# Editing a nanobody against a YkuS family protein

The target is a YkuS family protein from Negativicutes.

Target sequence: MRLISVETGLNEVKAHLKNCGYEVVDMGQCFRPVEATVYTGERSGATYSARSAENTVLVNAAGLTPEQVATELADKI

Starting nanobody, numbered sequentially along the chain: EVQLVESGGGLVQPGGSLTLSCAASGFTVSTFLMAWYRQAPGKKRELVAGVRRSGSTEYMDSVKGRFTISRDNAKNSVYLQMNSLRAEDTAVYYCAAMEYRGGIQIGAYWGQGTLVTVSS

Backbone model:
Amino acid sequence: MRLISVETGLNEVKAHLKNCGYEVVDMGQCFRPVEATVYTGERSGATYSARSAENTVLVNAAGLTPEQVATELADKI
Amino acid sequence: EVQLVESGGGLVQPGGSLTLSCAASGFTVSTFLMAWYRQAPGKKRELVAGVRRSGSTEYMDSVKGRFTISRDNAKNSVYLQMNSLRAEDTAVYYCAAMEYRGGIQIGAYWGQGTLVTVSS
């Protein structure tokens, strides 16, 4: 089961990704390497640049439906 | 470039001790979450021990009291002291580093692994 970190407050995204078969955790420091992090910064106002492809996939959910987030994850991880 | 290089694995008898080392480059070990994982043949990779940026530590139940994770900032290294070794501790041990920014994991890095065999 693939592990995805999702920003607190993105409840519809979390629910949809769980239905797609992902394991989902809230953002927060844990020792489990995640394959992707889904964020928007709406709760904190923060924006993050995508990192190069060497490691964790970052998906900005701003302006995306949960289905579009899932599509982007499937294409990138 | 982030690199993690594990060393110290080998063959040891039950009840013995072994120290694993993880030398880091490309970052300062105190700024990431650092962990040891292990993977026995046919099993999933599992968390053994971790140390947070604060220095607080976490252990899987079966190794508590026997294993100690530590961090040496001067050598930019993380260690796993393994005491009272058992056959079930036989595995490839991996060093892992997790980069966080604002509560978001933005990177995860693995070493190549070092084999620990506990056998009579």

Every structure and binding effect described here was predicted by computation, not measured.

1. G50Y+R52S+I106V gave a predicted loss against the starting design. In the binder's CDR2, G50 had only grazed target F31 while R52 lay against it, and CDR3 residue I106 had touched target L58. The variant could not be placed reliably on the target, so its contacts were unknown. A tyrosine in place of glycine may have crowded F31. The starting design was kept.

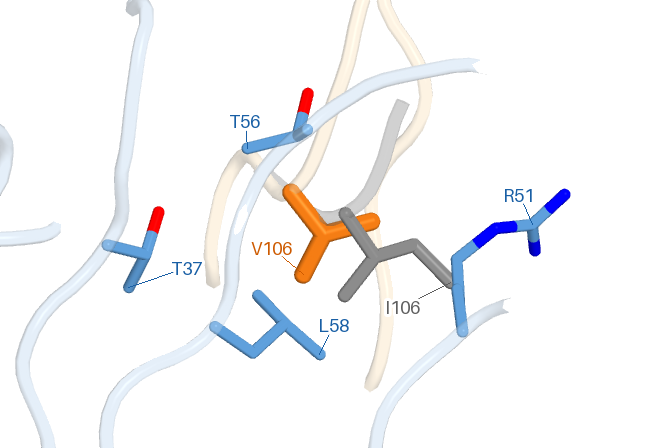
I106V near target T37, R51, T56 and L58, with the variant overlaid on the earlier pose, the old side chain gray, the new one orange and target residues blue. Only one of the repeated predictions is pictured each time, with dashes for its possible hydrogen bonds; the description keeps to bonds found in a majority of the models.

2. With R101N+G103D+G107N, all in CDR3, predicted affinity rose sharply. Binder N107 kept the glycine's backbone hydrogen bond to target T56, and added packing against N55 and a bond to its backbone. Binder D103 retained a backbone bond to target G28 and now rested against M27 and G28. Position 101 gave up target Y48 and merely brushed S44. The side chains replacing the glycines plausibly supplied the benefit, though no edit was tested alone. All three were carried forward.

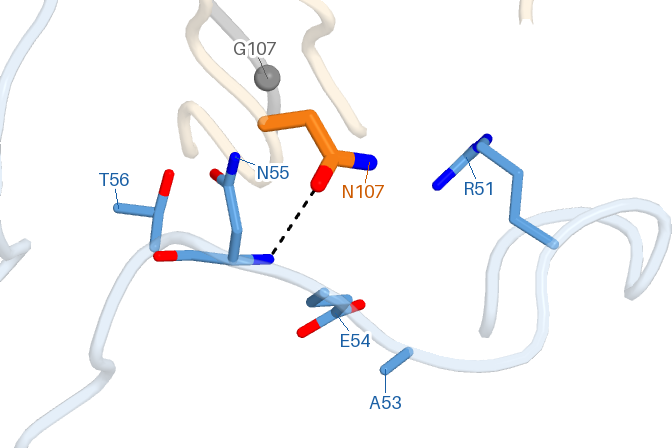
G107N beside target R51, A53, E54, N55 and T56.

3. L33M+G50F+D103M made a far poorer predicted binder than the step 2 design and was dropped. L33, in the binder's CDR1, had nestled against target Q29, C30 and F31, while binder G50 sat near F31 and D103 met M27 and G28. No dependable complex emerged. All three replacements were longer or bulkier, so this target loop may have had too little room for them.

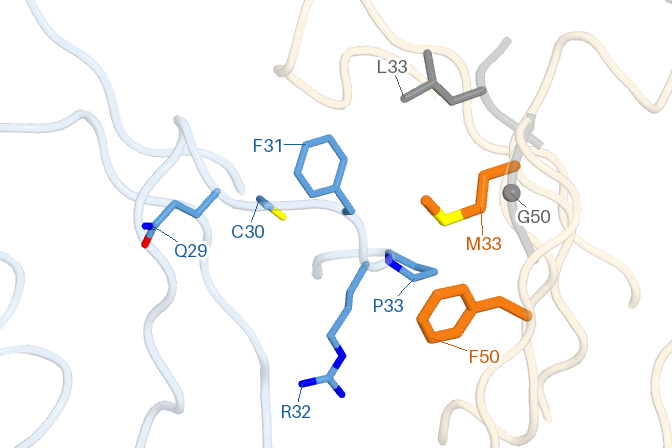
L33M+G50F along target residues Q29 to P33.

4. The predicted effect of R52L+D103V+Q105N was strongly negative, and the step 2 design stayed. Binder Q105, in CDR3, had hydrogen-bonded to the backbone of target R32 and V34 while contacting P33 and V34. Asparagine carries the same amide on a shorter side chain and might not have reached. The other edits put contacts with target F31, M27 and G28 at risk, and the new binding mode was too uncertain to separate these possibilities.

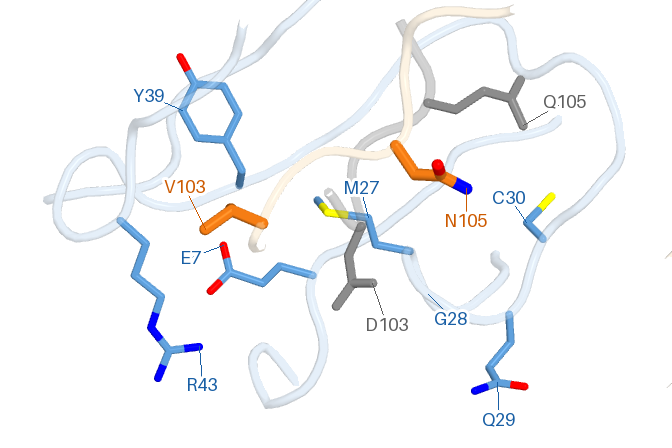
D103V+Q105N, with target residues including M27, G28, Q29 and C30.

5. R52K+N101E+A108F brought a predicted gain. Binder K52 stayed against target F31, and E101 formed hydrogen bonds to target S49 and S52, where asparagine had made little contact. In CDR3, F108 covered target R32 as well as P33, though the backbone bond to N55 disappeared. The added bonds and aromatic surface may have outweighed other costs: binder Y37 and M98 left target P33, and binder D103 lost its backbone bond to G28. This became the best design so far.

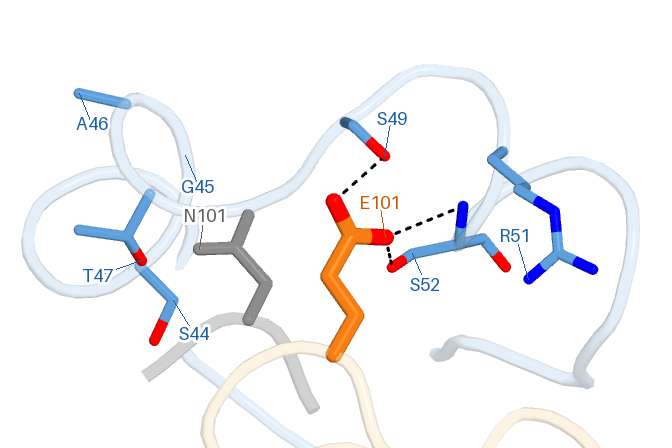
N101E among target S44 to T47, S49, R51 and S52.

6. After L33D+D103T+I106W, the modelled interaction became much weaker, and the edits were discarded. Binder L33 had lain along target Q29 to F31, D103 against M27 and G28, and I106 against S52 and T56. The variant had no trustworthy placement. Burying a charge beside target F31 could have been costly, as could fitting tryptophan into an isoleucine's space.

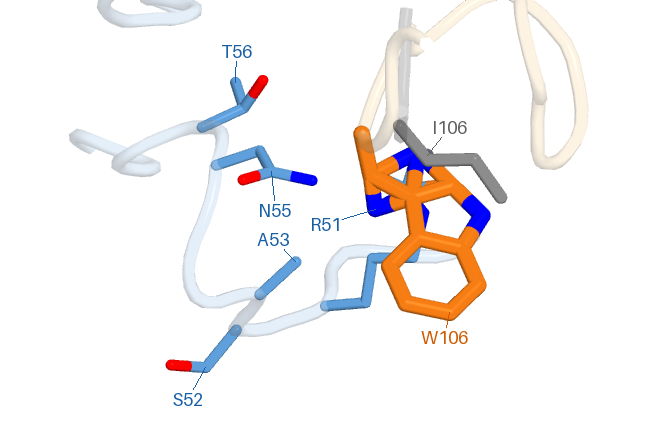
I106W near target R51, S52, A53, N55 and T56.

7. Predicted affinity fell with T31S+M98L+E101R. CDR1 position 31 made no lasting contact in either form, while CDR3 residue L98 kept target F31 and added R32. Binder R101 exchanged the glutamate's hydrogen bonds for contact with target Y48 and brought a positive charge close to target R51, suggesting repulsion. Packing also shifted elsewhere, with binder I104 leaving target L58 and I106 leaving S52. The step 5 design was retained.

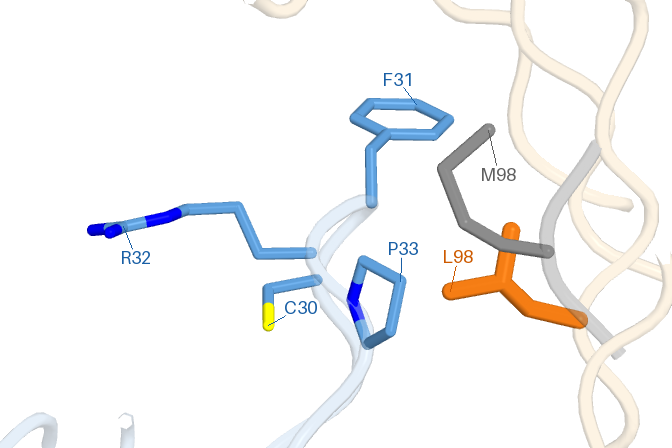
M98L beside target C30, F31, R32 and P33.

8. L33V+G50R+Q105Y produced a large predicted loss and was not adopted. With no reliable model of the complex, only the old contacts offered clues. Valine may have been too short to span target Q29 to F31, and arginine too large for the space beside F31. Tyrosine also removed the amide through which binder Q105 had held the backbone of target R32 and V34.

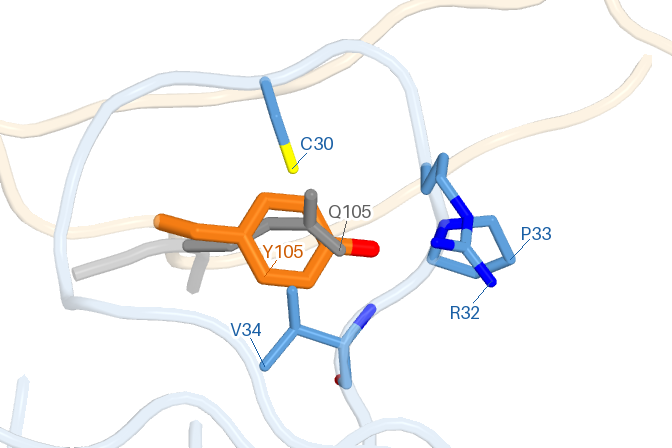
Q105Y, with the variant superimposed on the earlier pose, near target C30, R32, P33 and V34.

9. For L33T+Y100R+I104L, predicted affinity dropped steeply, leaving the step 5 design in place. In the binder's CDR3, Y100 had leaned on target Q29 and bonded to the C30 backbone, while I104 had touched target Y48 and L58. The new contacts could not be established. Losing both the aromatic ring and the hydrophobic L33 may have loosened the hold around target Q29 and C30.

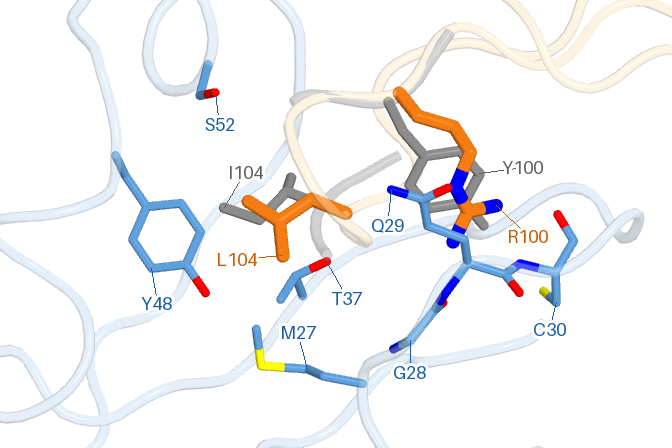
Y100R+I104L, with the variant overlaid on the earlier pose, near target M27 to C30, T37, Y48 and S52.

10. G50W+I106N+F108L greatly weakened the modelled interaction and was set aside. Binder I106 had contacted target S52 and T56, and F108 had covered R32 and P33, but where their replacements lay was unclear. Tryptophan was another large residue at binder position 50, and each such variant had fared poorly. That suggested a need for space beside target F31, although other edits always came along.

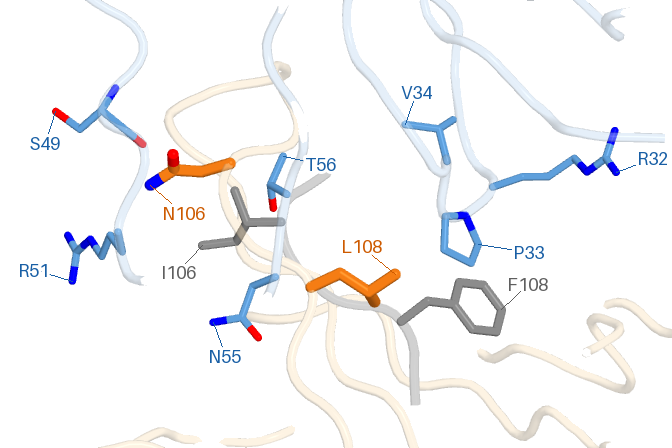
I106N+F108L, with target residues including R32, P33, V34, N55 and T56.

11. R53I+E58H+I106T yielded a better predicted binder than the step 5 design. In CDR2, I53 gave up the arginine's hydrogen bond to target Q29, and H58 preserved contact with F31. The smaller binder T106 met target L58 instead of S52 and T56. Elsewhere, binder M98 regained target P33 and Y100 regained its bond to the G28 backbone, while binder I104 and F108 shed some packing. CDR3 may have settled more favorably, but the mixed changes singled out no edit. The variant became the best design so far.

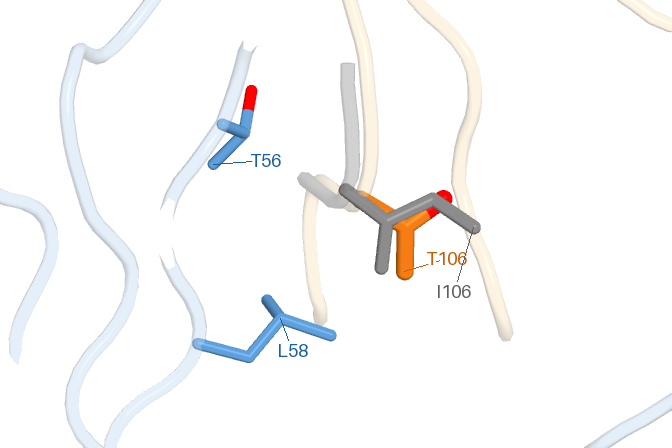
I106T beside target T56 and L58, with the old binder overlaid on the new pose.

12. E101I+T106I+N107G had a negative predicted effect. In the step 11 design, binder E101 had formed a salt bridge with target R43, and N107 had bonded to the backbone of target A53 and N55. Now I101 simply lay against target R51, and G107 hardly reached N55. Binder I106 met target R51 and T56 instead of L58. The new packing apparently did not repay the lost polar bonds, and the edits were dropped.

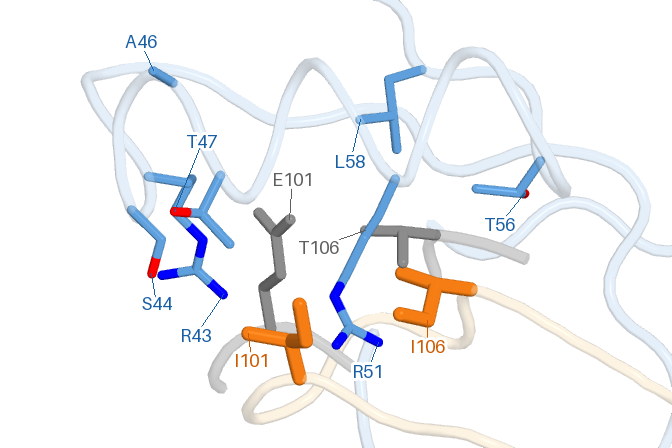
E101I+T106I, with target residues including R43, A46, R51, T56 and L58.

13. A large predicted loss followed V51W+K52V+E99D, so the step 11 design stood. In CDR2, V51 had skimmed target F31 and K52 had rested on it, while CDR3 residue E99 had made a salt bridge with target R51. The variant's position on the target was uncertain. Shorter side chains at 52 and 99 may have fallen short of their partners, or tryptophan may have distorted CDR2.

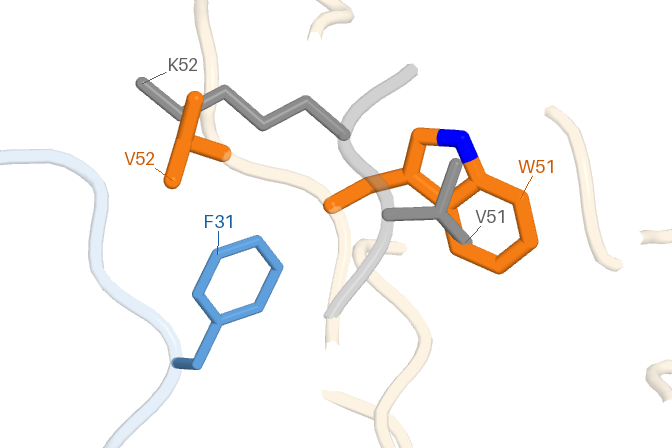
V51W+K52V near target F31, with the variant superimposed on the earlier pose.

14. With E101R+D103G+F108H, the design was a much poorer predicted binder and was not kept. Binder R101 lost the salt bridge to target R43 and found no stable partner, and G103 only grazed target M27 and G28. Binder H108 stayed on target P33 and gained hydrogen bonds to T56 and the V34 backbone. These seemingly could not offset the losses, which included bonds from binder G102 to target Q29 and from N107 to A53.

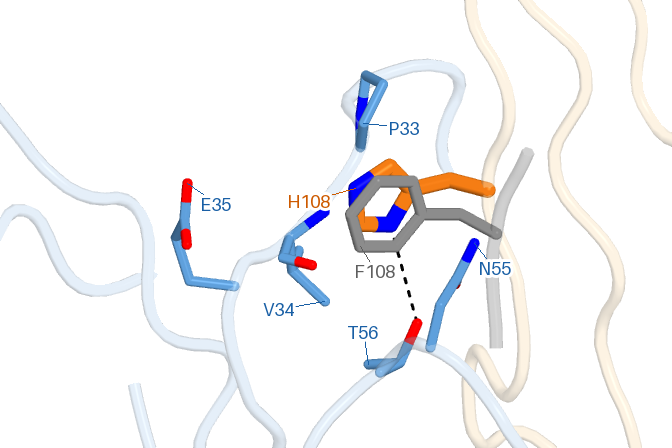
F108H beside target P33, V34, E35, N55 and T56.

15. D103G+T106L+N107G lowered predicted affinity. Binder G103 kept its backbone bond to target G28 but lost the packing against M27 and G28, L106 shifted from target L58 to S52, and G107 made no persistent contact. Restoring these glycines removed contacts like those gained in step 2 and may have made CDR3 floppier. The step 11 design remained the best so far.

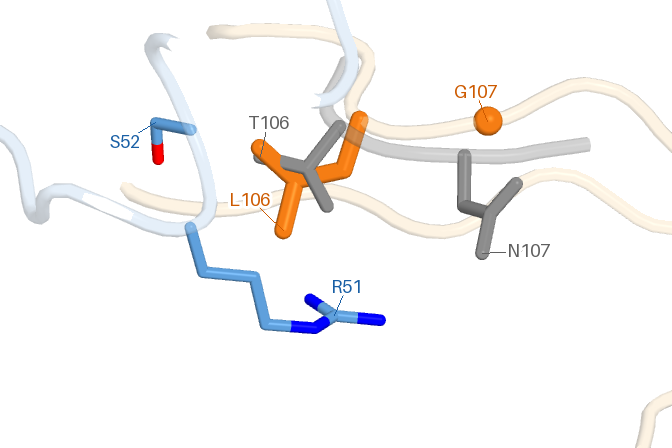
T106L+N107G near target R51 and S52, with the old binder superimposed on the new pose.

16. T28S+V51I+E101D left the modelled interaction far weaker. CDR1 position 28 still had no steady partner, and binder I51 skimmed target F31 as valine had. Binder D101 kept the negative charge but lost target R43 and A46, hydrogen-bonding to Y48 instead. Binder I104, T106 and N107 also lost contacts with target Y39, L58 and A53, respectively. Glutamate's extra reach probably mattered, though E101D was not tested alone. The edits were discarded.

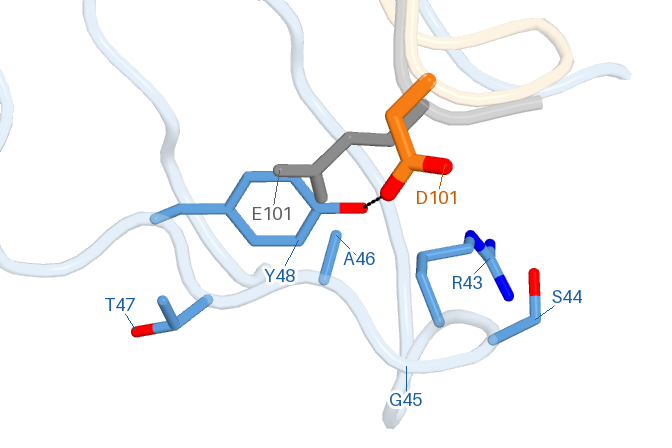
E101D along target residues R43 to Y48.

The best design overall came from step 11. It carried R52K+R53I+E58H+R101E+G103D+I106T+G107N+A108F and was a far better predicted binder than the start.

Final sequence: EVQLVESGGGLVQPGGSLTLSCAASGFTVSTFLMAWYRQAPGKKRELVAGVKISGSTHYMDSVKGRFTISRDNAKNSVYLQMNSLRAEDTAVYYCAAMEYEGDIQTNFYWGQGTLVTVSS

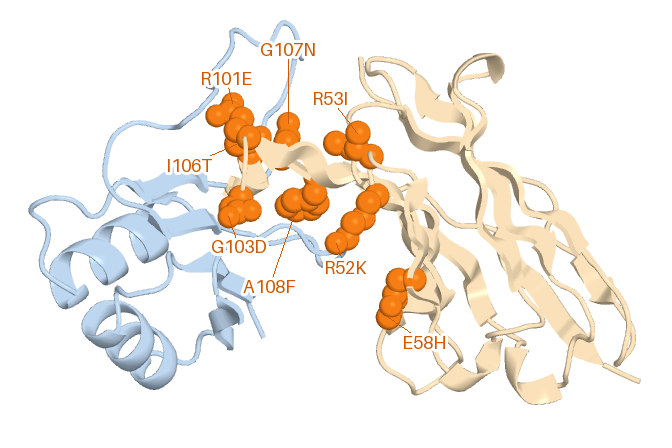
The final complex, with the target pale blue, the binder pale orange and side chains that differ from the start as orange spheres.

The predictions favored a binder that surrounded target F31 without crowding it. Binder L33, A35, L47, K52, H58 and M98 lined that residue, and framework Y37 bonded to its backbone. The favored designs kept leucine at 33, glycine at 50 and a long, basic side chain at 52. Nearby, the aromatic binder residues Y37, F108 and W110 met target P33.

In CDR3, the predictions favored side chains able to hydrogen-bond to the target's backbone: Y100 to G28 and C30, Q105 to R32 and V34, and N107 to A53 and N55. Binder glutamates at 99 and 101 paired with target R51 and R43, respectively, while binder D103, I104 and T106 supplied packing around target M27, Y39 and L58.

Because edits always came in groups, the preference at any single position remained an inference. On that basis, the predictions argued against bulk at binder position 50, replacing L33 or Q105, returning to glycine at 103 or 107, shortening either glutamate, and placing a positive charge at 101.